Designing a nanobody against UPF0235 protein G01um101477_6

Target, the bacterial UPF0235 protein G01um101477_6: MILKVKAHPKSKKRMLKKISDTAVEVWVHEEPIEGRANKAIIELLSEELEIPKSLISIKSGSASKQKSFEIQGKPKMPRDLFG

Starting nanobody, numbered sequentially along the chain: EVQLVESGGGLVQPGGSLRLSCAASGVTDGSGRMGWFRQAPGKGREFVATHKSFLRLERTNYADSVKGRFTISRDNAGNSVYLQMNSLRAEDTAVYYCLFRRLRYSVDEEKYLYWGQGTQVTVSS

Modelled complex:
Amino acid sequence: MILKVKAHPKSKKRMLKKISDTAVEVWVHEEPIEGRANKAIIELLSEELEIPKSLISIKSGSASKQKSFEIQGKPKMPRDLFG
Amino acid sequence: EVQLVESGGGLVQPGGSLRLSCAASGVTDGSGRMGWFRQAPGKGREFVATHKSFLRLERTNYADSVKGRFTISRDNAGNSVYLQMNSLRAEDTAVYYCLFRRLRYSVDEEKYLYWGQGTQVTVSS
């Protein structure tokens, strides 16, 4: 699937907000210097979706705050509401 | 404030079916985990089923004791969750609680997990 991301690099927050089923707004600490913010966004998406980082890649907007990421695979099976 | 309202409980014979519903109000983004725990008389709360949904990516899990008999589902808005209970047994008798758990990074983490008031399910011949 393709996910649209509005990025807020150099933020005091590390946060994700749903805009729609195909769009999110993301805050990361990292600066928007080639690849660092993008890598941080992939890590946050991987943690929240529970999908390996290797299955998440940037598709467009590498140097833009308006980005698109490709997400492959399925979330890990949740153990319960706590894990 | 998030509030969870369960419905659909009742009295049913062994082998029967029930469908539980849980509606969440006060949820701003419709994301996170929803699911069911149950508590039988004299026992602790037991996990039943969970549904994680975010960005139309979804995953479910079940307690071994209910696999193949119970099915969890969630509406498209993500604010309601359902538990279809088939082939009910006496040991399924319990108060069933709906739960909602926020996304890890979506809001302040001060209040994280919400429980409903419960709905009674009684399986008796």

All structures were computer models, and every effect on binding was predicted from them rather than measured.

1. The first design carried R56→Y/R101→V, and the predicted effect was negative. In the starting nanobody, R56 of CDR2 formed a salt bridge with the target's D21, and R101 of CDR3 lay against the target's F82. The variant could not be placed confidently on the target. Either edit, or the loss of two positive charges together, may have been responsible, and the starting design remained the parent sequence.

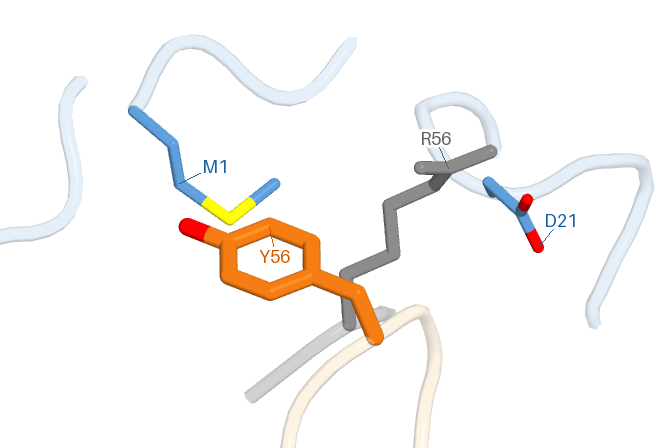
R56→Y beside target residues M1 and D21, with the old side chain gray, the new one orange and the target's residues blue. Only one of the repeated predictions is pictured each time, with dashes for its possible hydrogen bonds; the text counts only contacts that most of the models share.

2. L103→K/R104→A also had a negative predicted effect. Both CDR3 positions had met E48 on a target helix, L103 by packing and R104 through a backbone hydrogen bond. Lysine might seem a natural partner for glutamate, and alanine retains the backbone groups, yet no reliable complex emerged. The old contacts did not explain why.

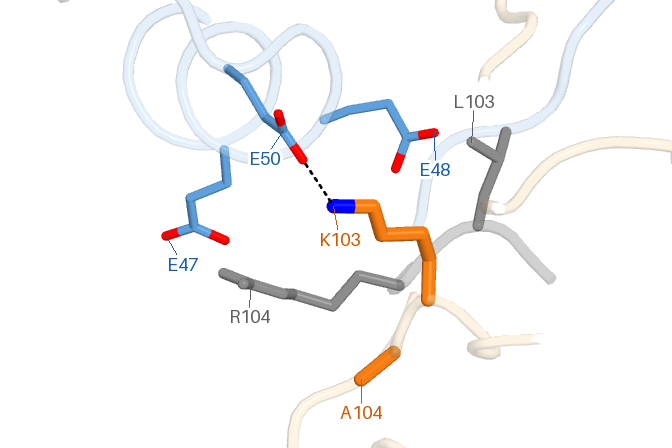
L103→K/R104→A near target residues E47, E48 and E50.

3. With L55→V/L103→Y, the predicted effect was negative. The binder's L55 in CDR2 had rested among the target's M1, L3, D21 and V24, a mostly nonpolar patch. Valine is shorter and may have underfilled it, while tyrosine may have been too bulky beside the target's E48. The variant's position was too uncertain to test either idea.

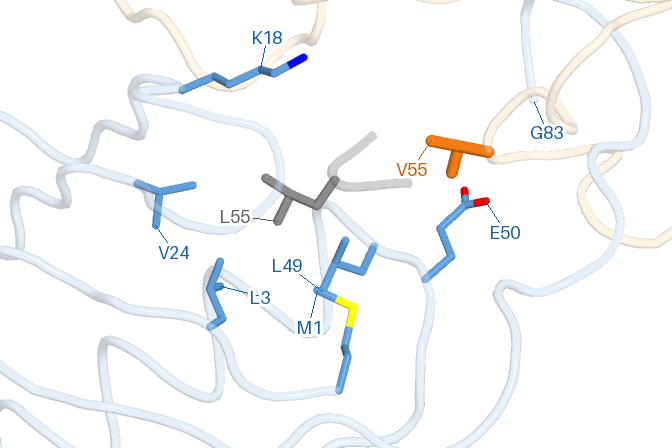
L55→V laid onto the parent's pose, near target residues M1, L3, V24 and L49.

4. R59→D/L103→K gave a negative predicted effect. R59 in CDR2 had run along the target's P75, K76 and M77, hydrogen bonding to the backbone of P75. Aspartate has neither the reach nor the hydrogen-bond donors of arginine, which may help explain the lack of a dependable pose. The lysine beside the target's E48, already tried in design 2, could also have contributed.

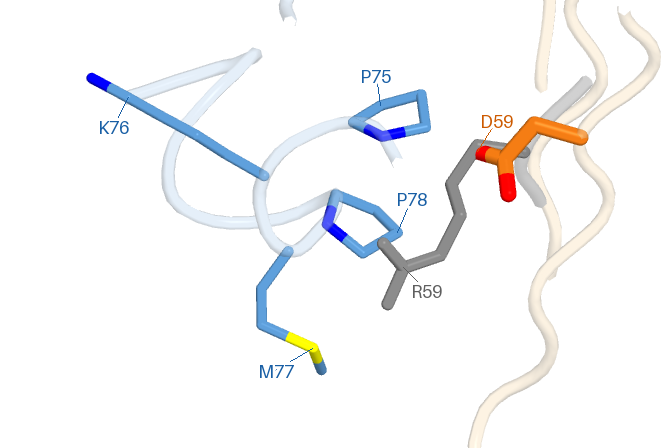
R59→D beside target residues P75, K76, M77 and P78.

5. For L103→F/Y105→L, the predicted effect was again negative. The binder's Y105 had hydrogen bonded to the target's R14 and E47, leaned on its L44 and E47, and made backbone bonds with its L16 and E48. Leucine lacks both ring and hydroxyl, a plausible reason why no clear binding mode was found, although the larger side chain at 103 may have mattered too.

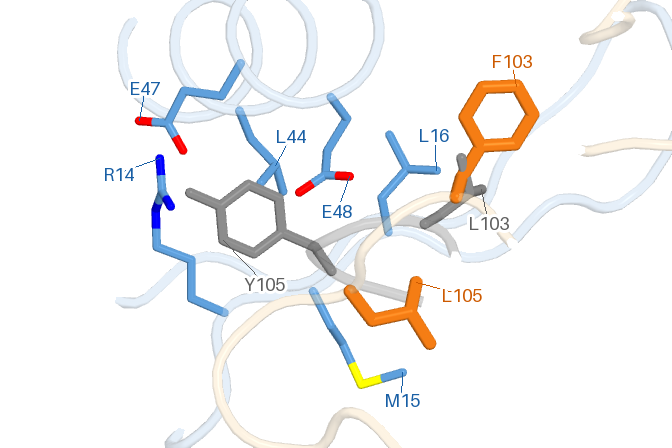
L103→F/Y105→L with target residues R14, L16, L44, E47 and E48.

6. L57→F/L99→Q had a positive predicted effect, and this design became the parent sequence. In CDR2, L57 had touched the target's M1, L49 and P75. F57 kept M1 and L49 and reached I51 and I71 in place of P75, suggesting that the ring filled this hydrophobic pocket better. Neither residue at 99 in CDR3 made a steady target contact, but an indirect effect remained possible. The pose also shifted: the binder's K52 and R59 gained salt bridges with the target's E48 and E50, respectively, and its Y105 reached the target's M15, while its F37 and R101 left the target's F82.

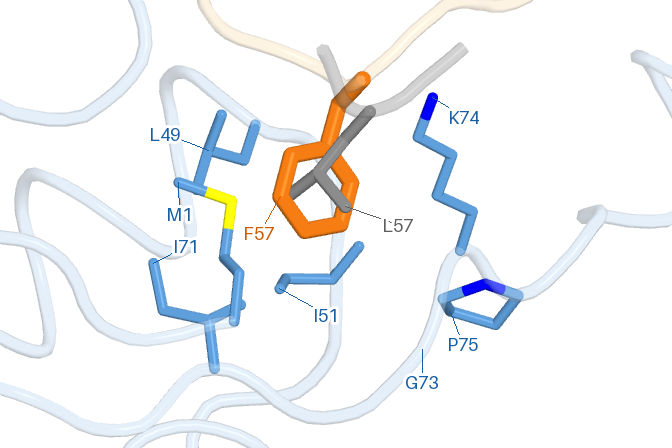
L57→F among target residues M1, L49, I51, I71 and P75.

7. The predicted effect of D29→H/R104→F was strongly negative. In the parent sequence, D29 of CDR1 lay against the target's K18 and bonded to it through the backbone, while R104 kept its backbone bond to the target's E48. Each edit removed a charge near an opposite one, which may have mattered. No trustworthy arrangement was obtained to show which did the harm.

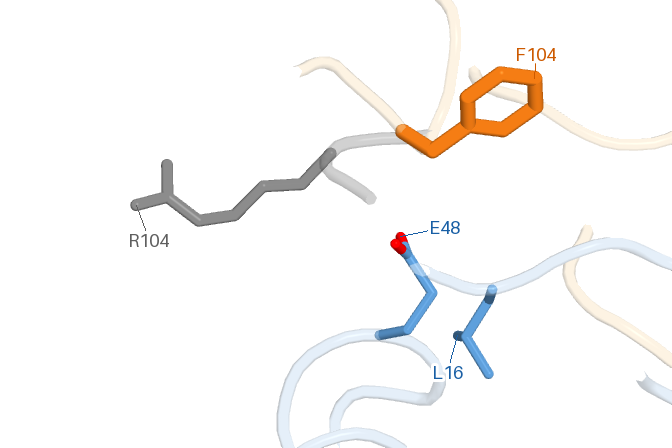
R104→F laid onto the parent's pose, near target residues L16 and E48.

8. F57→L/Y105→L produced a large negative predicted effect and left the placement unresolved. The binder's F57 had occupied the pocket lined by the target's M1, L49, I51 and I71, and Y105 had spread across the target's R14, M15, L16, L44, E47 and E48. Leucine at 57 had allowed a defined complex in the starting design, so suspicion fell more on the lost tyrosine.

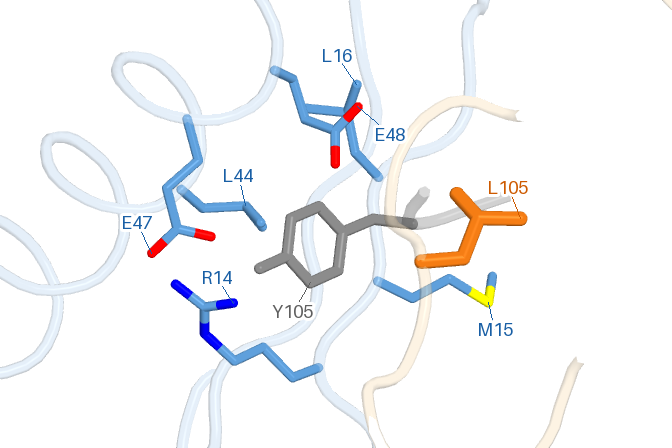
Y105→L with target residues R14, M15, L16, L44, E47 and E48.

9. With S106→N/D108→S, the predicted effect was strongly negative. These CDR3 residues had only grazed the target, S106 at the target's M15 and L16, and D108 at its M15. Such light contacts did not account for the loss of a well-defined complex. The edits may instead have disturbed the loop that presented the binder's Y105.

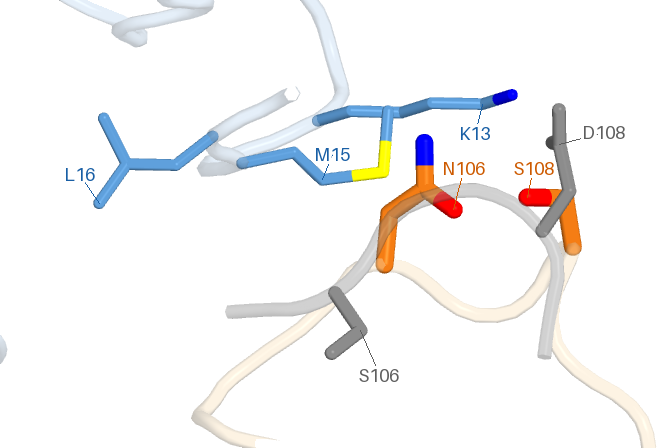
S106→N/D108→S laid onto the parent's pose, near target residues K13, M15 and L16.

10. The predicted effect of R56→L/V107→L was positive, and both edits entered the parent sequence. By this stage the binder's R56 touched only the target's M1, without its original salt bridge. L56 lay against the target's D21 and made a backbone-to-backbone hydrogen bond with its K76. In CDR3, V107 had met the target's M15, K17 and W27, whereas L107 met its K13 and M15. The binder's F57 gained the target's P75, and its Y105 lost the target's M15. These exchanges offered no single explanation, but suggested that position 56 did not need a charge.

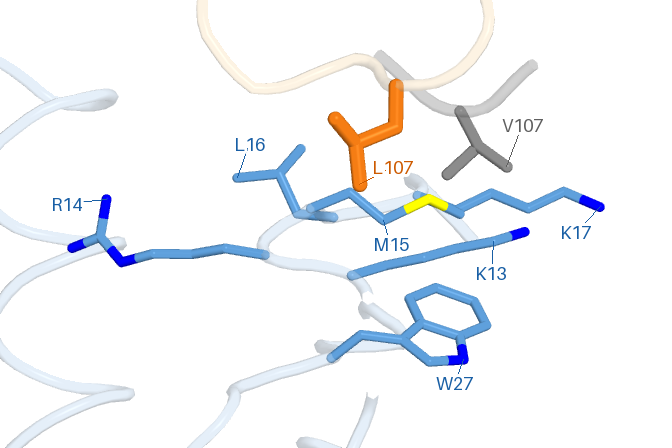
V107→L near target residues K13, M15, K17 and W27.

11. R59→L/D108→Q had a strongly negative predicted effect. In the parent sequence, the binder's R59 paired with the target's E50, and its D108 with the target's K13. Neutral replacements could form neither salt bridge, which may be why the variant found no convincing position. The two losses could not be weighed separately.

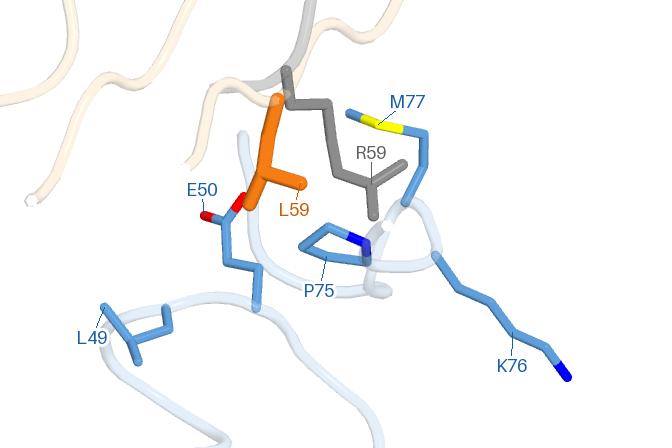
R59→L with target residues L49, E50, P75, K76 and M77.

12. G30→N/R59→L likewise gave a large negative predicted effect, with no credible complex. G30 in CDR1 had no steady contact with the target, and this time the binder's D108 was retained. The edit shared with design 11 pointed toward R59 and its bridge to the target's E50, although replacing a glycine can also strain a loop.

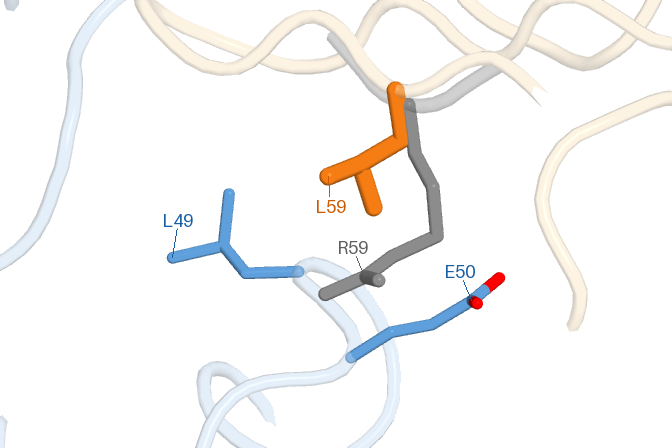
R59→L laid onto the parent's pose, beside target residues L49 and E50.

13. For K52→R/L56→R, the predicted effect was strongly negative. K52 in CDR2 had formed salt bridges with the target's E48 and E50 and a hydrogen bond to the backbone of E48. Arginine preserved the charge, but its longer, forked side chain may have fitted poorly. The other edit restored the original residue beside the target's D21. The modelled placement was too doubtful to distinguish their roles.

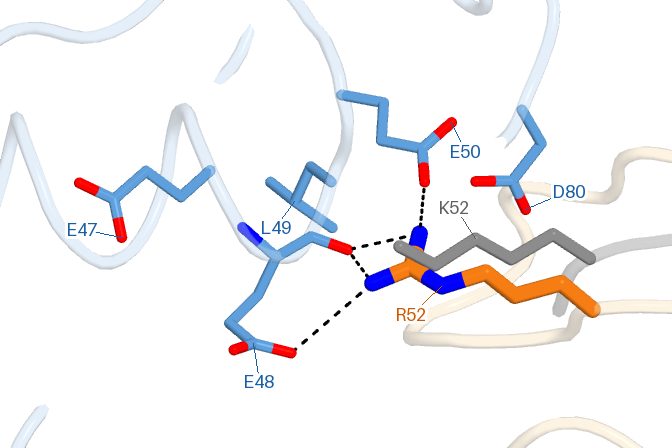
K52→R near target residues E47, E48, L49 and E50.

14. A large negative predicted effect followed Y105→G/L107→V, and the pose became uncertain. Glycine removed the whole side chain that had bonded to the target's R14 and E47 and covered its L16 and L44, and may also have loosened CDR3. Valine shortened the residue facing the target's K13 and M15, but earlier parents had accommodated it, making the tyrosine the likelier cause.

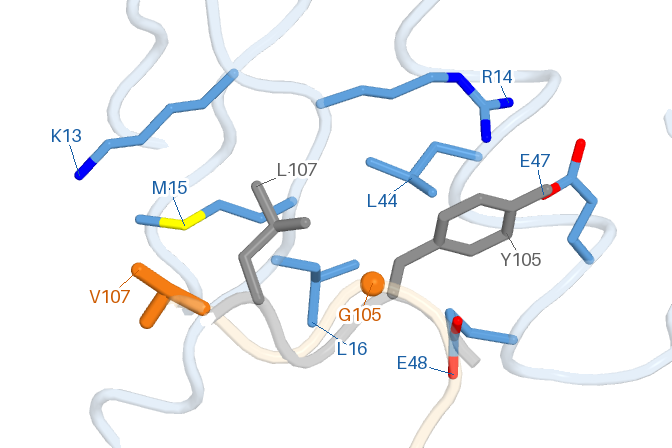
Y105→G/L107→V with target residues K13, R14, M15, L16, L44 and E47.

15. With F54→L/F57→I, the predicted effect was strongly negative. In CDR2, F54 had covered the target's L16, E48 and L49, while F57 sat among its M1, L49, I71, K74 and P75. The variant had no reliable pose. Both replacements were hydrophobic but smaller, suggesting that size or ring shape mattered on at least one side of the target's L49.

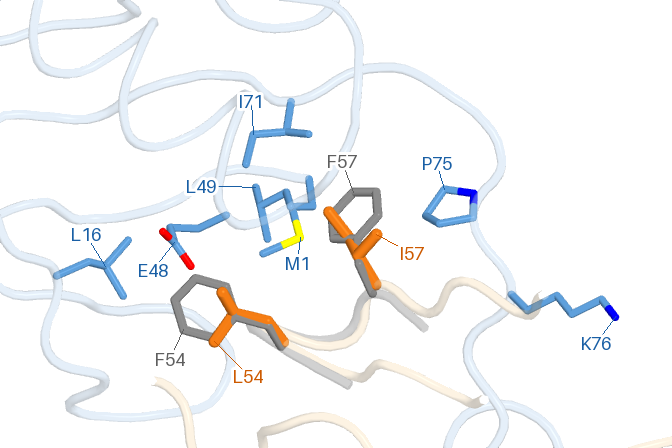
F54→L/F57→I around target residues M1, L16, L49, I71 and P75.

16. F57→L/R59→N had a strongly negative predicted effect. A complex was still modelled, in a shifted pose. The binder's L57 retained the target's M1, L49 and P75 but missed I71 and K74, and N59 merely touched the target's P75, with no bridge to its E50. The binder's D29 and L55 lost the target's K18 and L49, respectively, although its Y105 regained the target's M15. Both shorter side chains appeared to lack the reach of those they replaced.

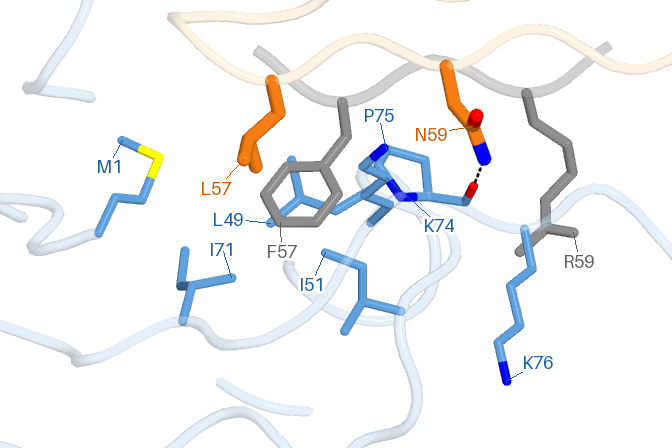
F57→L/R59→N near target residues M1, L49, I71, K74 and P75.

17. The predicted effect of S53→N/Y105→G was large and negative, and no settled pose emerged. S53 in CDR2 had made no steady target contact, whereas Y105 had engaged the target's R14, L16, L44, E47 and E48. Every design that replaced this tyrosine had now lost its defined pose, which suggested an anchoring role, though each also carried another edit.

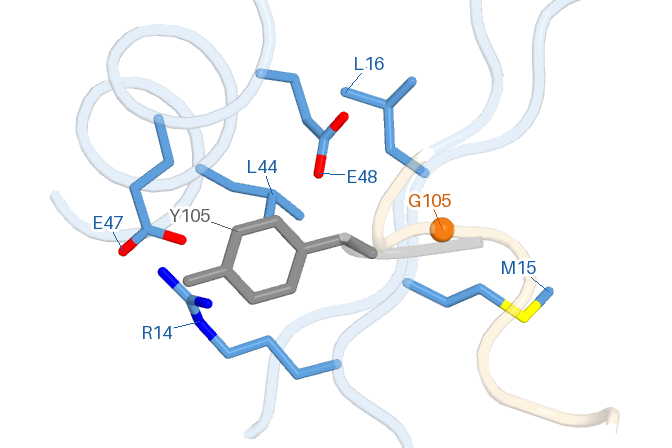
Y105→G with target residues R14, L16, L44, E47 and E48.

18. L103→I/R104→L gave a strongly negative predicted effect and an unreliable complex. Isoleucine moved the side-chain branch closer to the binder's backbone, and leucine removed a positive charge near the target's E48. Either might have disturbed the backbone bond from position 104 to that glutamate, but the old contacts alone did not explain so large an effect.

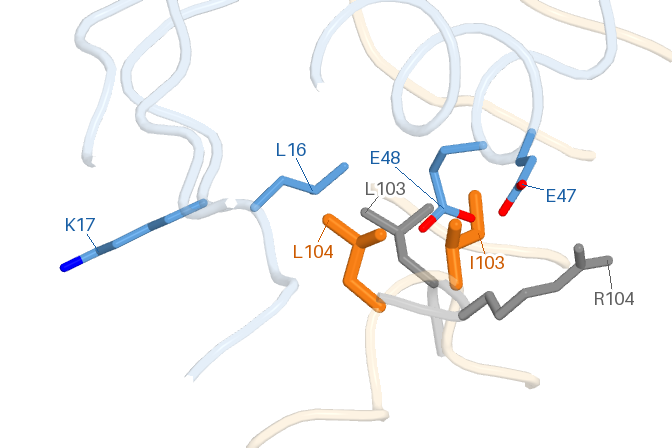
R104→L/L103→I laid onto the parent's pose, near target residues L16, E47 and E48.

19. For R33→W/K52→F, the predicted effect was strongly positive, and the design became the parent sequence. R33 in CDR1 had paired with the target's E50, and K52 with its E48 and E50. In a shifted pose, W33 lay against the target's K76, M77, P78 and L81, and F52 against its L49 and P75. In the binder's framework, F37 regained the target's F82, and F47 reached its M77 and F82. The binder's D29 lost its backbone bond to the target's K18, while its F54 and L55 left the target's E48 and L49, respectively. Burying nonpolar surface apparently outweighed the lost salt bridges, though neither ring could be credited alone.

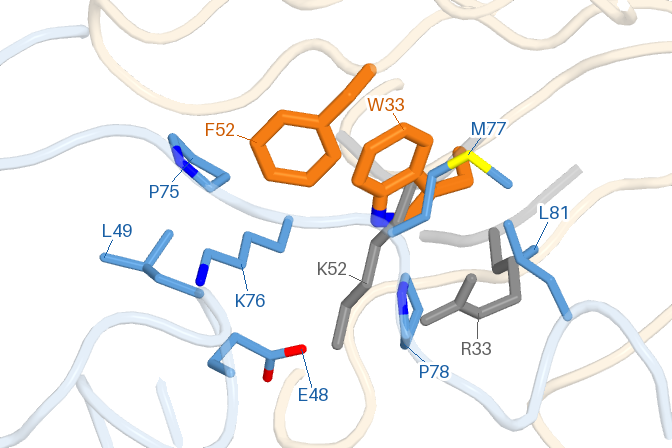
R33→W/K52→F among target residues L49, P75, K76, M77, P78 and L81.

Design 19 was the best overall, with a confidently modelled interface and far better predicted binding than the starting nanobody. It carried R33→W/K52→F/R56→L/L57→F/L99→Q/V107→L.

Final sequence: EVQLVESGGGLVQPGGSLRLSCAASGVTDGSGWMGWFRQAPGKGREFVATHFSFLLFERTNYADSVKGRFTISRDNAGNSVYLQMNSLRAEDTAVYYCQFRRLRYSLDEEKYLYWGQGTQVTVSS

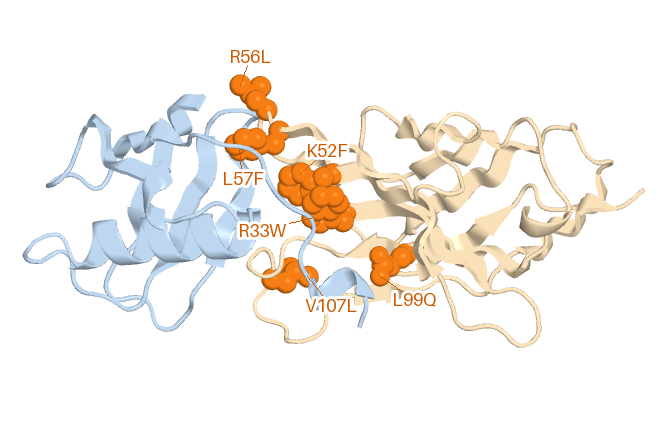
The whole final complex, with the target pale blue, the binder pale orange and the side chains that differ from the start as orange spheres.

The predictions favored large hydrophobic side chains across much of this target. Phenylalanines at binder positions 52, 54 and 57 surrounded the target's L49, with F57 extending to its M1, I51 and I71. Leucines at 55 and 56 covered the area around the target's M1 and D21. The binder's W33, supported by framework F37 and F47, covered the target's loop and helix from K76 to F82.

The favored polar contacts centred on CDR3. Tyrosine at 105 combined packing with hydrogen bonds to the target's R14 and E47, and the backbone at 104 and 105 bonded to the target's E48 and L16. In the final model, the binder's R101 formed salt bridges with the target's E48 and D80, its Y112 bonded to D80, and its Q99 to the backbone of the target's L81. Arginine remained the preferred residue tried at 59, finally bonding to the backbone of the target's P75.

Because edits always came in pairs, these preferences were inferences. The predictions argued against shrinking the hydrophobic residues at binder positions 54, 55 and 57, replacing R59 or Y105, or altering L103, R104 and the lightly contacting S106 and D108. They also argued against preserving every salt bridge: at positions 33 and 52, a pair of aromatic rings was favored over a pair of positive charges.